# Review of minibinder variants against YbaB

The target was the conserved DNA-binding protein YbaB from Micromonospora.

Target sequence: MNTPNVDDLERVVRDSEQRMRQLSEVETLLAEITSRYDTEDGMVSVELGADGRLRQLEINSRAMRLDSYTLAELITEAFNGAQQGVQEAVAKAMSDTMGTSDLGDVLGEARDIRKSMDGMLEAVSRSVNDAIVQASRFNNRR

Starting binder sequence: SPEERQAVAAKITAFTAAMPKFERGLLALVRYIEKNKDDLSEDTLKELTSMALQMNKNSGKYWKQLIKLMRIAAELGEDDELSESLKEFIDSV

Backbone model:
Amino acid sequence: MNTPNVDDLERVVRDSEQRMRQLSEVETLLAEITSRYDTEDGMVSVELGADGRLRQLEINSRAMRLDSYTLAELITEAFNGAQQGVQEAVAKAMSDTMGTSDLGDVLGEARDIRKSMDGMLEAVSRSVNDAIVQASRFNNRR
Amino acid sequence: SPEERQAVAAKITAFTAAMPKFERGLLALVRYIEKNKDDLSEDTLKELTSMALQMNKNSGKYWKQLIKLMRIAAELGEDDELSESLKEFIDSV
């Protein structure tokens, strides 16, 4: 097995930039799924995209007379309602025709991979911090 | 089931939010290596480079998982414009 080569890092950058462009396309595609939730009294309305981003917050002028606690509760309600609506909009497209075991395996793999992603970022952060300390010692050896 | 459909949507959203952060971390590591290679021991440089290569491999695996989740979502959304857009995107990659 060959020792890692610094020259391979140019390919890593190219691969990473390509994936970033593709991820931007996915984000744009998901932004087309939106959900709007209006509070029952019409005081606050939220629109969310499937990417989790807030597209719009509307506060009726009548709501500006509420104390801040009550207004925050309405905003929270509207946000949570819109979030549920996005998930329901995607979920309506789902079919029970897929094998349950296959879907469960995919979701389990996704959870494991997501957890691994976080662990890898933490390991890299520690290794970079160690390298910074090493470089400081080298530069201060005088 | 409706629970499964919500779970797929939640995973797609989570991956789409997290993967750019991972990619930025990878690029930051590579930039650190390139900037500091003259100040690092050979062993440290080798270790960090190996981590960057491993991150790049893992990111390819994460991307494949996202595509798999999107295929499931597209198959389940047979009757709307988003499902068609997902299918076309998936076919293009």

All structures and outcomes here were predicted computationally, and none was measured in an assay.

## 1. Positions 11, 50 and 86

The first variant changed binder lysine 11 to alanine, serine 50 to proline and leucine 86 to glycine. Lys11 had touched target Ala110, Ser50 had grazed target Pro4, and Leu86 had rested on target Leu29. The set was predicted to be tolerated, without gain, so the starting design remained the baseline. The binder shifted, and all three new residues made little or no contact. Fresh contacts elsewhere may have compensated.

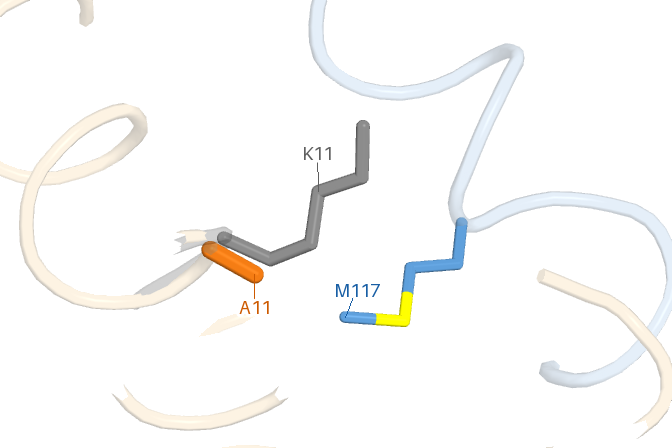
Binder lysine 11 (gray) to alanine (orange) near target Met117 (blue), with the old binder overlaid on the new pose. Each close-up shows one of several predicted models, with close polar atoms joined by dashes; only those that persist from model to model count as bonds in the text.

## 2. Positions 1, 18 and 59

Binder serine 1 went to lysine, alanine 18 to tyrosine and serine 59 to threonine. Ser1 had no stable partner, Ala18 had touched target Arg114, and Ser59 had hydrogen-bonded to target Arg19. These mutations were expected to hurt and were dropped. Tyr18 reached target Met117 and Asp118, but Thr59 lacked the Arg19 hydrogen bond, a possible cost.

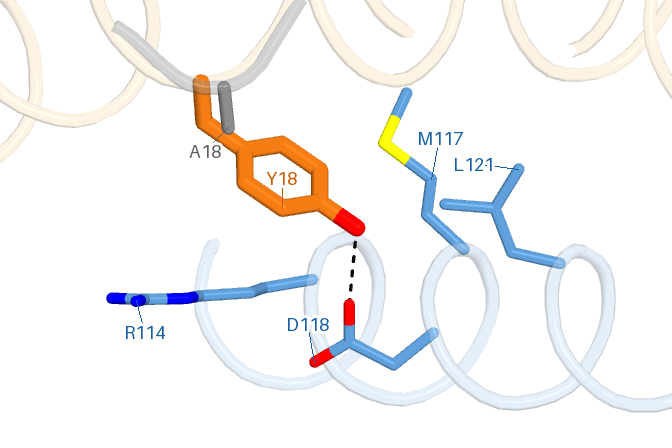
Binder alanine 18 to tyrosine, with target Arg114, Met117, Asp118 and Leu121.

## 3. Positions 23 and 63

This variant changed binder glutamate 23 to tyrosine and tryptophan 63 to threonine. Glu23 had formed a hydrogen bond with target Ser16 and a salt bridge with target Arg19, while Trp63 had covered target Gln22, Leu23 and Val26. The pair was predicted to be severely damaging and was discarded. The binder could not be placed reliably, perhaps because it lost a charge pair and a large hydrophobic surface together.

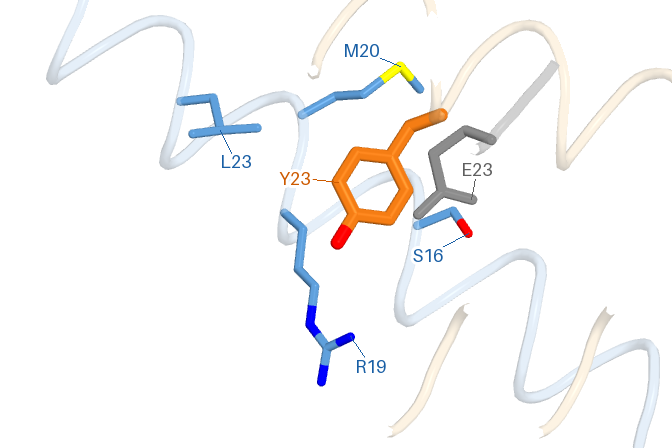
Binder glutamate 23 to tyrosine, with target Ser16, Arg19, Met20 and Leu23.

## 4. Positions 33 and 68

Binder isoleucine 33 and lysine 68 were both mutated to leucine. Ile33 had contacted target Leu9, and Lys68 had lain against target Val106 while pairing with target Glu109. By the model, this variant was less likely to bind than the baseline. Leu33 made no lasting contact, and Leu68 kept Val106 without the salt bridge. Either loss could have mattered.

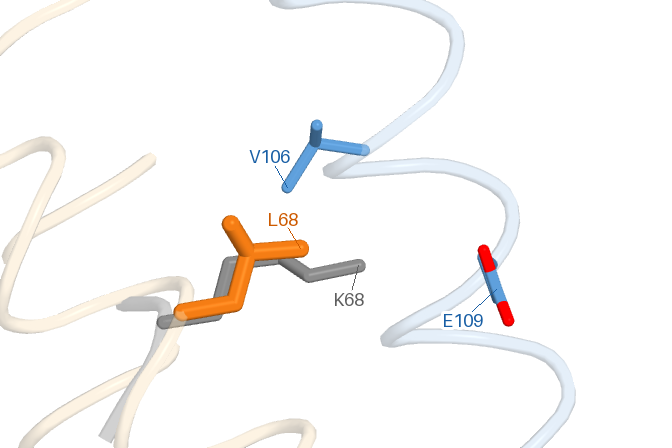
Binder lysine 68 to leucine, with target Val106 and Glu109.

## 5. Positions 25 and 89

The binder mutations were glycine 25 to methionine and phenylalanine 89 to arginine. Gly25 had no regular contact, whereas Phe89 had covered target Glu25, Val26 and Leu29. The combination was computed to be unfavorable and was set aside. Met25 reached target Leu121 and Val124, and Arg89 paired with target Glu32, but losing the aromatic packing may have outweighed both.

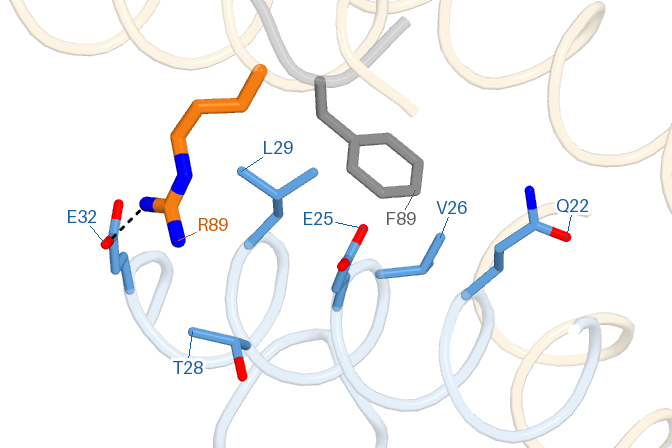
Binder phenylalanine 89 to arginine, with target Glu25, Val26, Leu29 and Glu32.

## 6. Positions 11, 32 and 63

Binder lysine 11 went to glutamate, tyrosine 32 to phenylalanine and tryptophan 63 to phenylalanine. Their respective target partners had been Ala110, Ile132, and the patch of Gln22, Leu23 and Val26. The variant was predicted to be advantageous and became the baseline.

Glu11 formed a salt bridge with target Arg114, Phe32 spread across target Val128, Ala131 and Ile132, and Phe63 met target Arg19, Gln22 and Leu23. Complementary charge and broader nonpolar packing were plausible reasons, though no mutation was isolated.

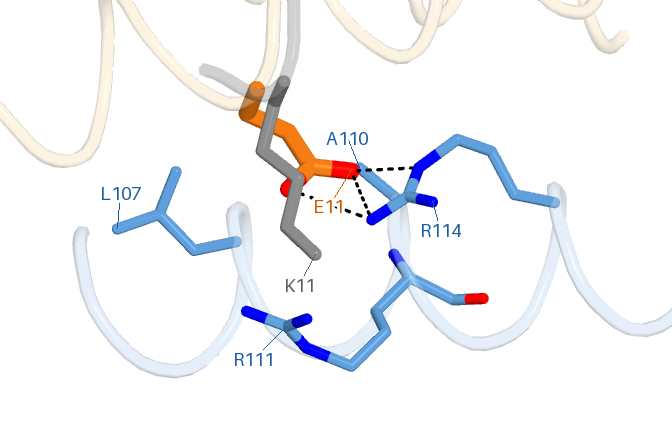
Binder lysine 11 to glutamate, with target Leu107, Ala110, Arg111 and Arg114.

## 7. Positions 1, 5 and 53

Next came binder serine 1 to glycine, arginine 5 to glutamine and leucine 53 to isoleucine. In this baseline only Leu53 had consistent partners, target Pro4 and Asp8. The set was computed to be neutral and was not kept. Gln5 hydrogen-bonded to the backbone of target Met94 and Ser95, while Ile53 lost Pro4. The new bonds may merely have replaced bonds to water.

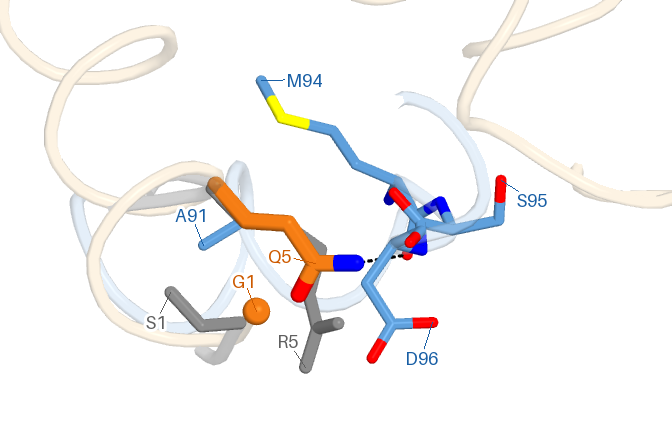
Binder arginine 5 to glutamine and serine 1 to glycine, with target Ala91, Met94, Ser95 and Asp96.

## 8. Positions 58 and 92

Binder asparagine 58 was changed to phenylalanine and serine 92 to proline. They had only brushed target Met120 and Glu25, respectively. The pair was expected neither to help nor to hurt, and the baseline stood. Phe58 lay against target Ile113, Ser116, Met117 and Met120, but binder Phe15 lost Met117, suggesting that packing was partly redistributed.

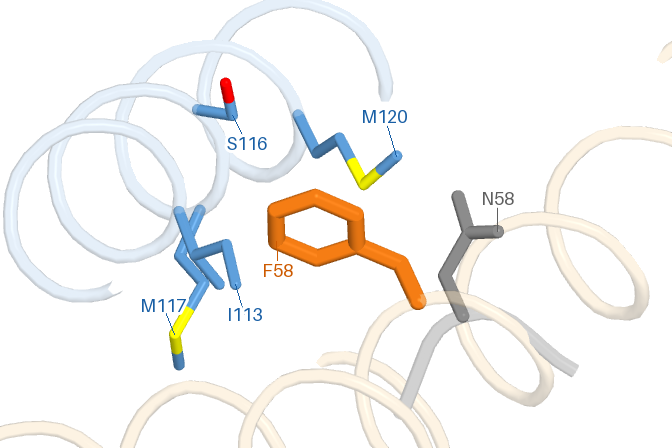
Binder asparagine 58 to phenylalanine, with target Ile113, Ser116, Met117 and Met120.

## 9. Positions 4 and 7

This variant took binder glutamate 4 to aspartate and alanine 7 to glutamine. Glu4 had touched target Leu103 and hydrogen-bonded to the backbone of target Gly99, and Ala7 had skimmed target Leu107. The changes were predicted to be tolerated but were not retained. The shorter Asp4 kept only Leu103, a loss possibly balanced by Gln7 settling against Leu107.

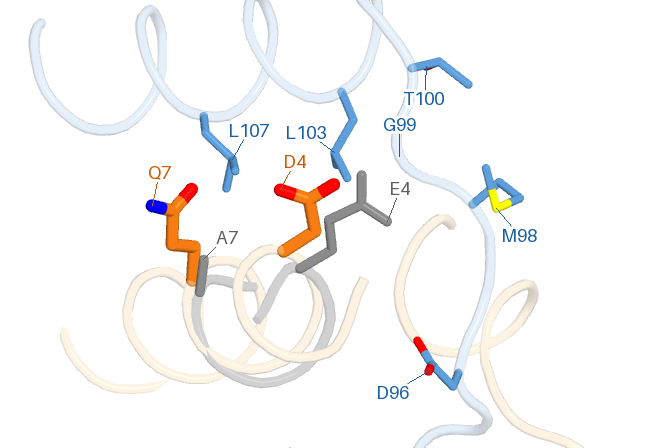
Binder glutamate 4 to aspartate and alanine 7 to glutamine, with target Gly99, Leu103 and Leu107.

## 10. Positions 9 and 76

Binder alanine 9 went to leucine and leucine 76 to arginine. Ala9 had lacked a stable contact, and Leu76 had touched target Met98. The model found this variant more likely to bind, and both mutations entered the baseline. Binder Leu9 reached target Ile33, while Arg76 only grazed target Leu103. The added hydrophobic contact offered one explanation, but the mutations were not tested separately.

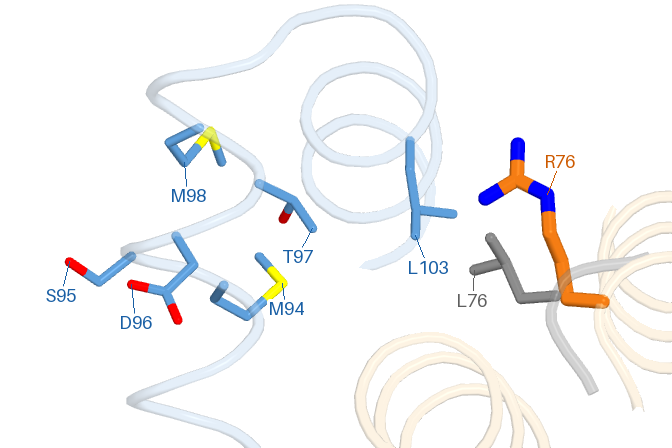
Binder leucine 76 to arginine, with target Met94, Met98 and Leu103.

## 11. Positions 23 and 76

Binder glutamate 23 was mutated to glutamine and arginine 76 back to leucine. Glu23 had engaged target Ser16, Arg19 and Met20, and Arg76 had brushed target Leu103. The result was computed to be neutral, leaving the baseline unchanged. Gln23 lost the salt bridge but kept the Ser16 hydrogen bond, and Leu76 found no steady partner. Neither charge seemed essential, unless the two effects cancelled.

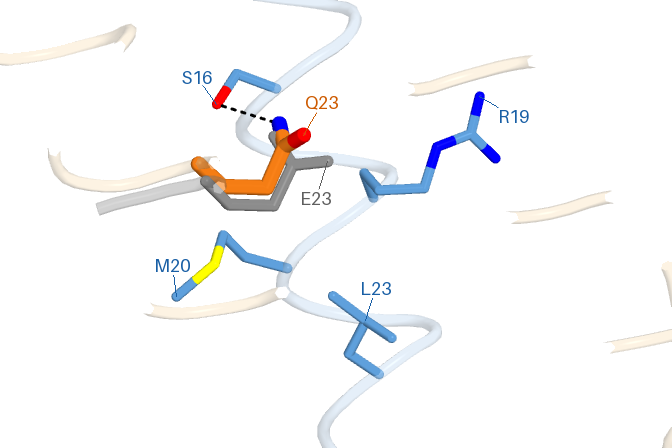
Binder glutamate 23 to glutamine, with target Ser16, Arg19 and Met20.

## 12. Positions 11, 39 and 59

The binder mutations were glutamate 11 to leucine, aspartate 39 to glutamine and serine 59 to tyrosine. Glu11 had paired with target Arg114, Asp39 had skimmed the target's last helix, and Ser59 had hydrogen-bonded to target Arg19. The set was expected to hurt badly and was rejected. The binder shifted and lost both polar interactions. Since alanine at 11 had been tolerated earlier, crowding by Tyr59 may have contributed.

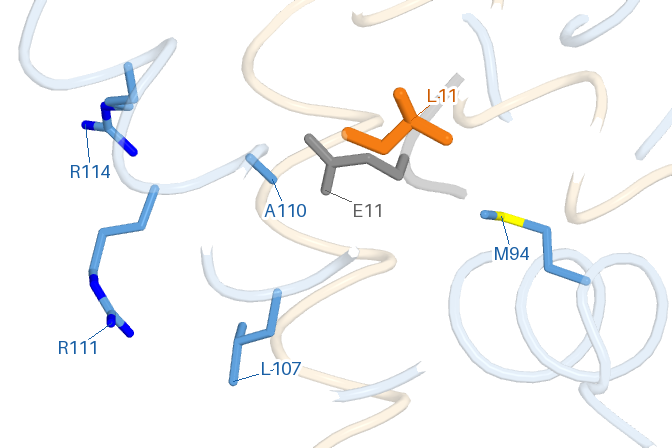
Binder glutamate 11 to leucine, with target Leu107, Ala110 and Arg114.

## 13. Positions 8 and 13

Binder valine 8 went to phenylalanine and threonine 13 to isoleucine. They had contacted target Leu103 and Ala50, respectively. By the model, binding was about as likely as before, so the baseline held. Phe8 added target Val106 and Leu107, and Ile13 added target Leu30. The contacts did not explain the lack of gain.

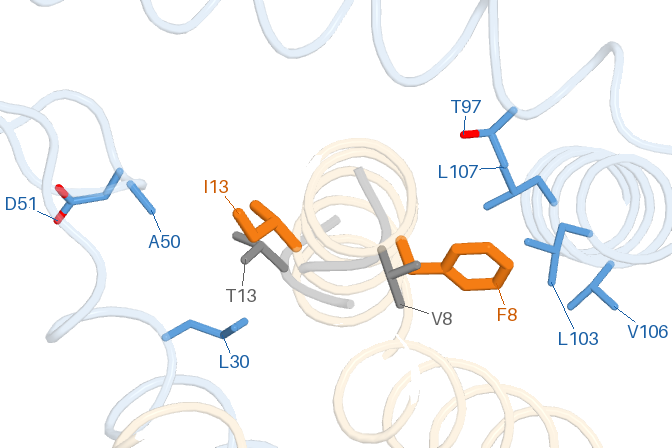
Binder valine 8 to phenylalanine and threonine 13 to isoleucine, with target Leu30, Ala50, Leu103, Val106 and Leu107.

## 14. Positions 9 and 92

This variant changed binder leucine 9 to isoleucine and serine 92 to arginine. Leu9 had rested on target Ile33, and Ser92 had grazed target Glu25. The pair was predicted to be tolerated and was not adopted. Ile9 preserved the hydrophobic contact, and Arg92 made a salt bridge with Glu25, perhaps too exposed to add much.

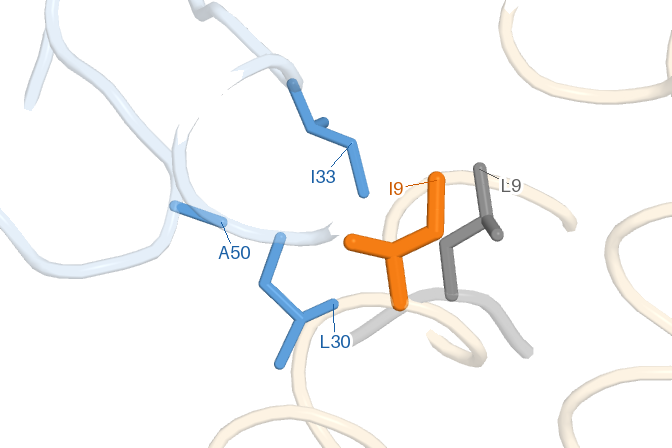
Binder leucine 9 to isoleucine, with target Leu30, Ile33 and Ala50.

## 15. Positions 22 and 89

Binder phenylalanine 22 went to tyrosine and phenylalanine 89 to isoleucine. Phe22 had contacted target Met117, Met120 and Leu121, and Phe89 target Gln22, Glu25 and Val26. Little change was computed, and the baseline stayed. Tyr22 kept both methionines, and Ile89 met target Val26 and Leu29, so enough nonpolar packing probably survived.

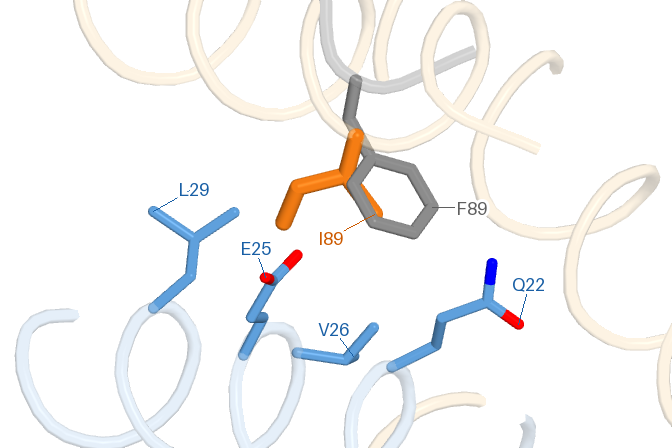
Binder phenylalanine 89 to isoleucine, with target Gln22, Glu25, Val26 and Leu29.

## 16. Positions 22 and 86

Binder phenylalanine 22 was changed to methionine and leucine 86 to alanine. Phe22 had sat against target Met117, Met120 and Leu121, while Leu86 had scarcely reached target Leu29. The variant was computed to be unfavorable and was dropped. Met22 lost Leu121, but so had the tolerated tyrosine, hinting that the ring mattered. Ala86 might also have weakened the binder's own core.

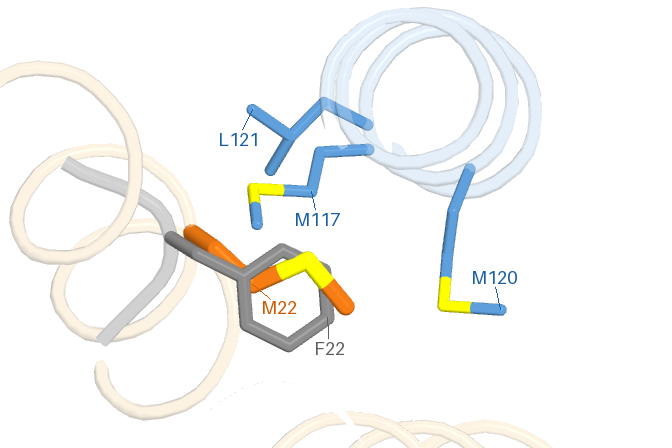
Binder phenylalanine 22 to methionine, with target Met117, Met120 and Leu121.

## 17. Positions 19, 39 and 60

The binder mutations were methionine 19 to leucine, aspartate 39 to glutamate and glycine 60 to aspartate. Met19 had bridged target Leu23 and Met117, and the others had made only glancing contacts. The set was predicted to be tolerated, with no change of baseline. Leu19 kept both partners, apparently an adequate substitute. Asp60 paired with target Arg19 but approached target Asp15, so attraction and repulsion may have cancelled.

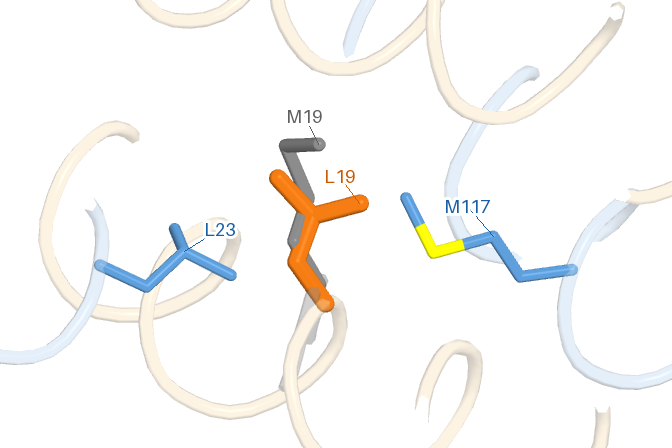
Binder methionine 19 to leucine, with target Leu23 and Met117.

## 18. Positions 21, 69 and 89

Binder lysine 21 went to glutamate, leucine 69 to lysine and phenylalanine 89 to asparagine. Their respective target partners had been Leu121, Ala110, and the patch of Gln22, Glu25 and Val26. By the model, the variant was far less likely to bind. Glu21 and Asn89 disengaged, and Lys69 touched target Val106 instead. Losing nonpolar packing at several sites was the likely cause.

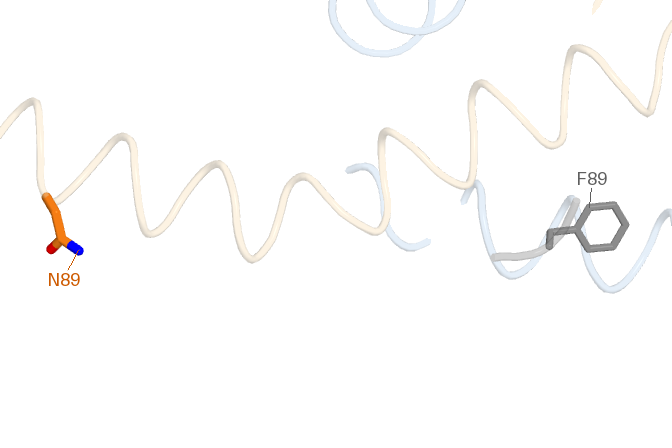
Binder phenylalanine 89 to asparagine, with the old binder overlaid on the new pose.

## The best design and what the predictions favored

Variant 10 was best overall and was predicted to be far more likely to bind than the start. It carried the new residues Leu9, Glu11, Phe32, Phe63 and Arg76.

Final binder sequence: SPEERQAVLAEITAFTAAMPKFERGLLALVRFIEKNKDDLSEDTLKELTSMALQMNKNSGKYFKQLIKLMRIAAERGEDDELSESLKEFIDSV

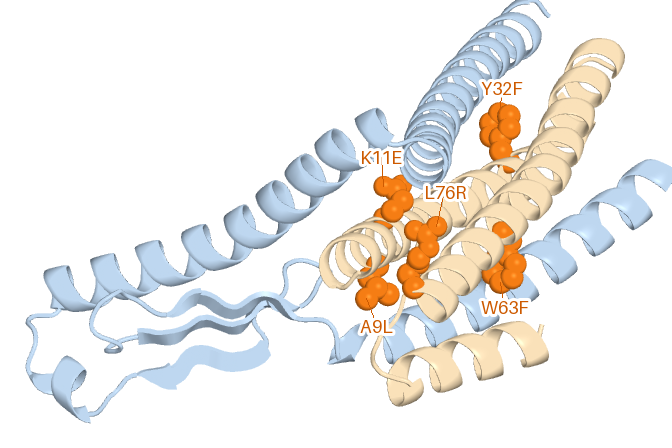
The final complex, with the target pale blue, the binder pale orange and the mutated side chains as orange spheres.

The predictions favored a broad hydrophobic face. Binder Phe15, Met19, Phe22 and Tyr62 surrounded target Met117, binder Phe32 covered target Val128 and Ile132, and binder Phe63 and Phe89 lined the target helix from Gln22 to Val26. Suitable binder side chains appeared to be aromatic at 22, bulky and nonpolar at 19 and 89, and leucine or isoleucine at 9.

The favored polar residues were glutamate at 11 facing target Arg114, glutamate or glutamine at 23 facing target Ser16, and serine at 59 facing target Arg19. Extra contacts alone often brought no predicted gain. Although mutations always came in groups, the predictions argued against enlarging binder Ser59, putting tyrosine at 23, or placing polar side chains at 63, 69 and 89.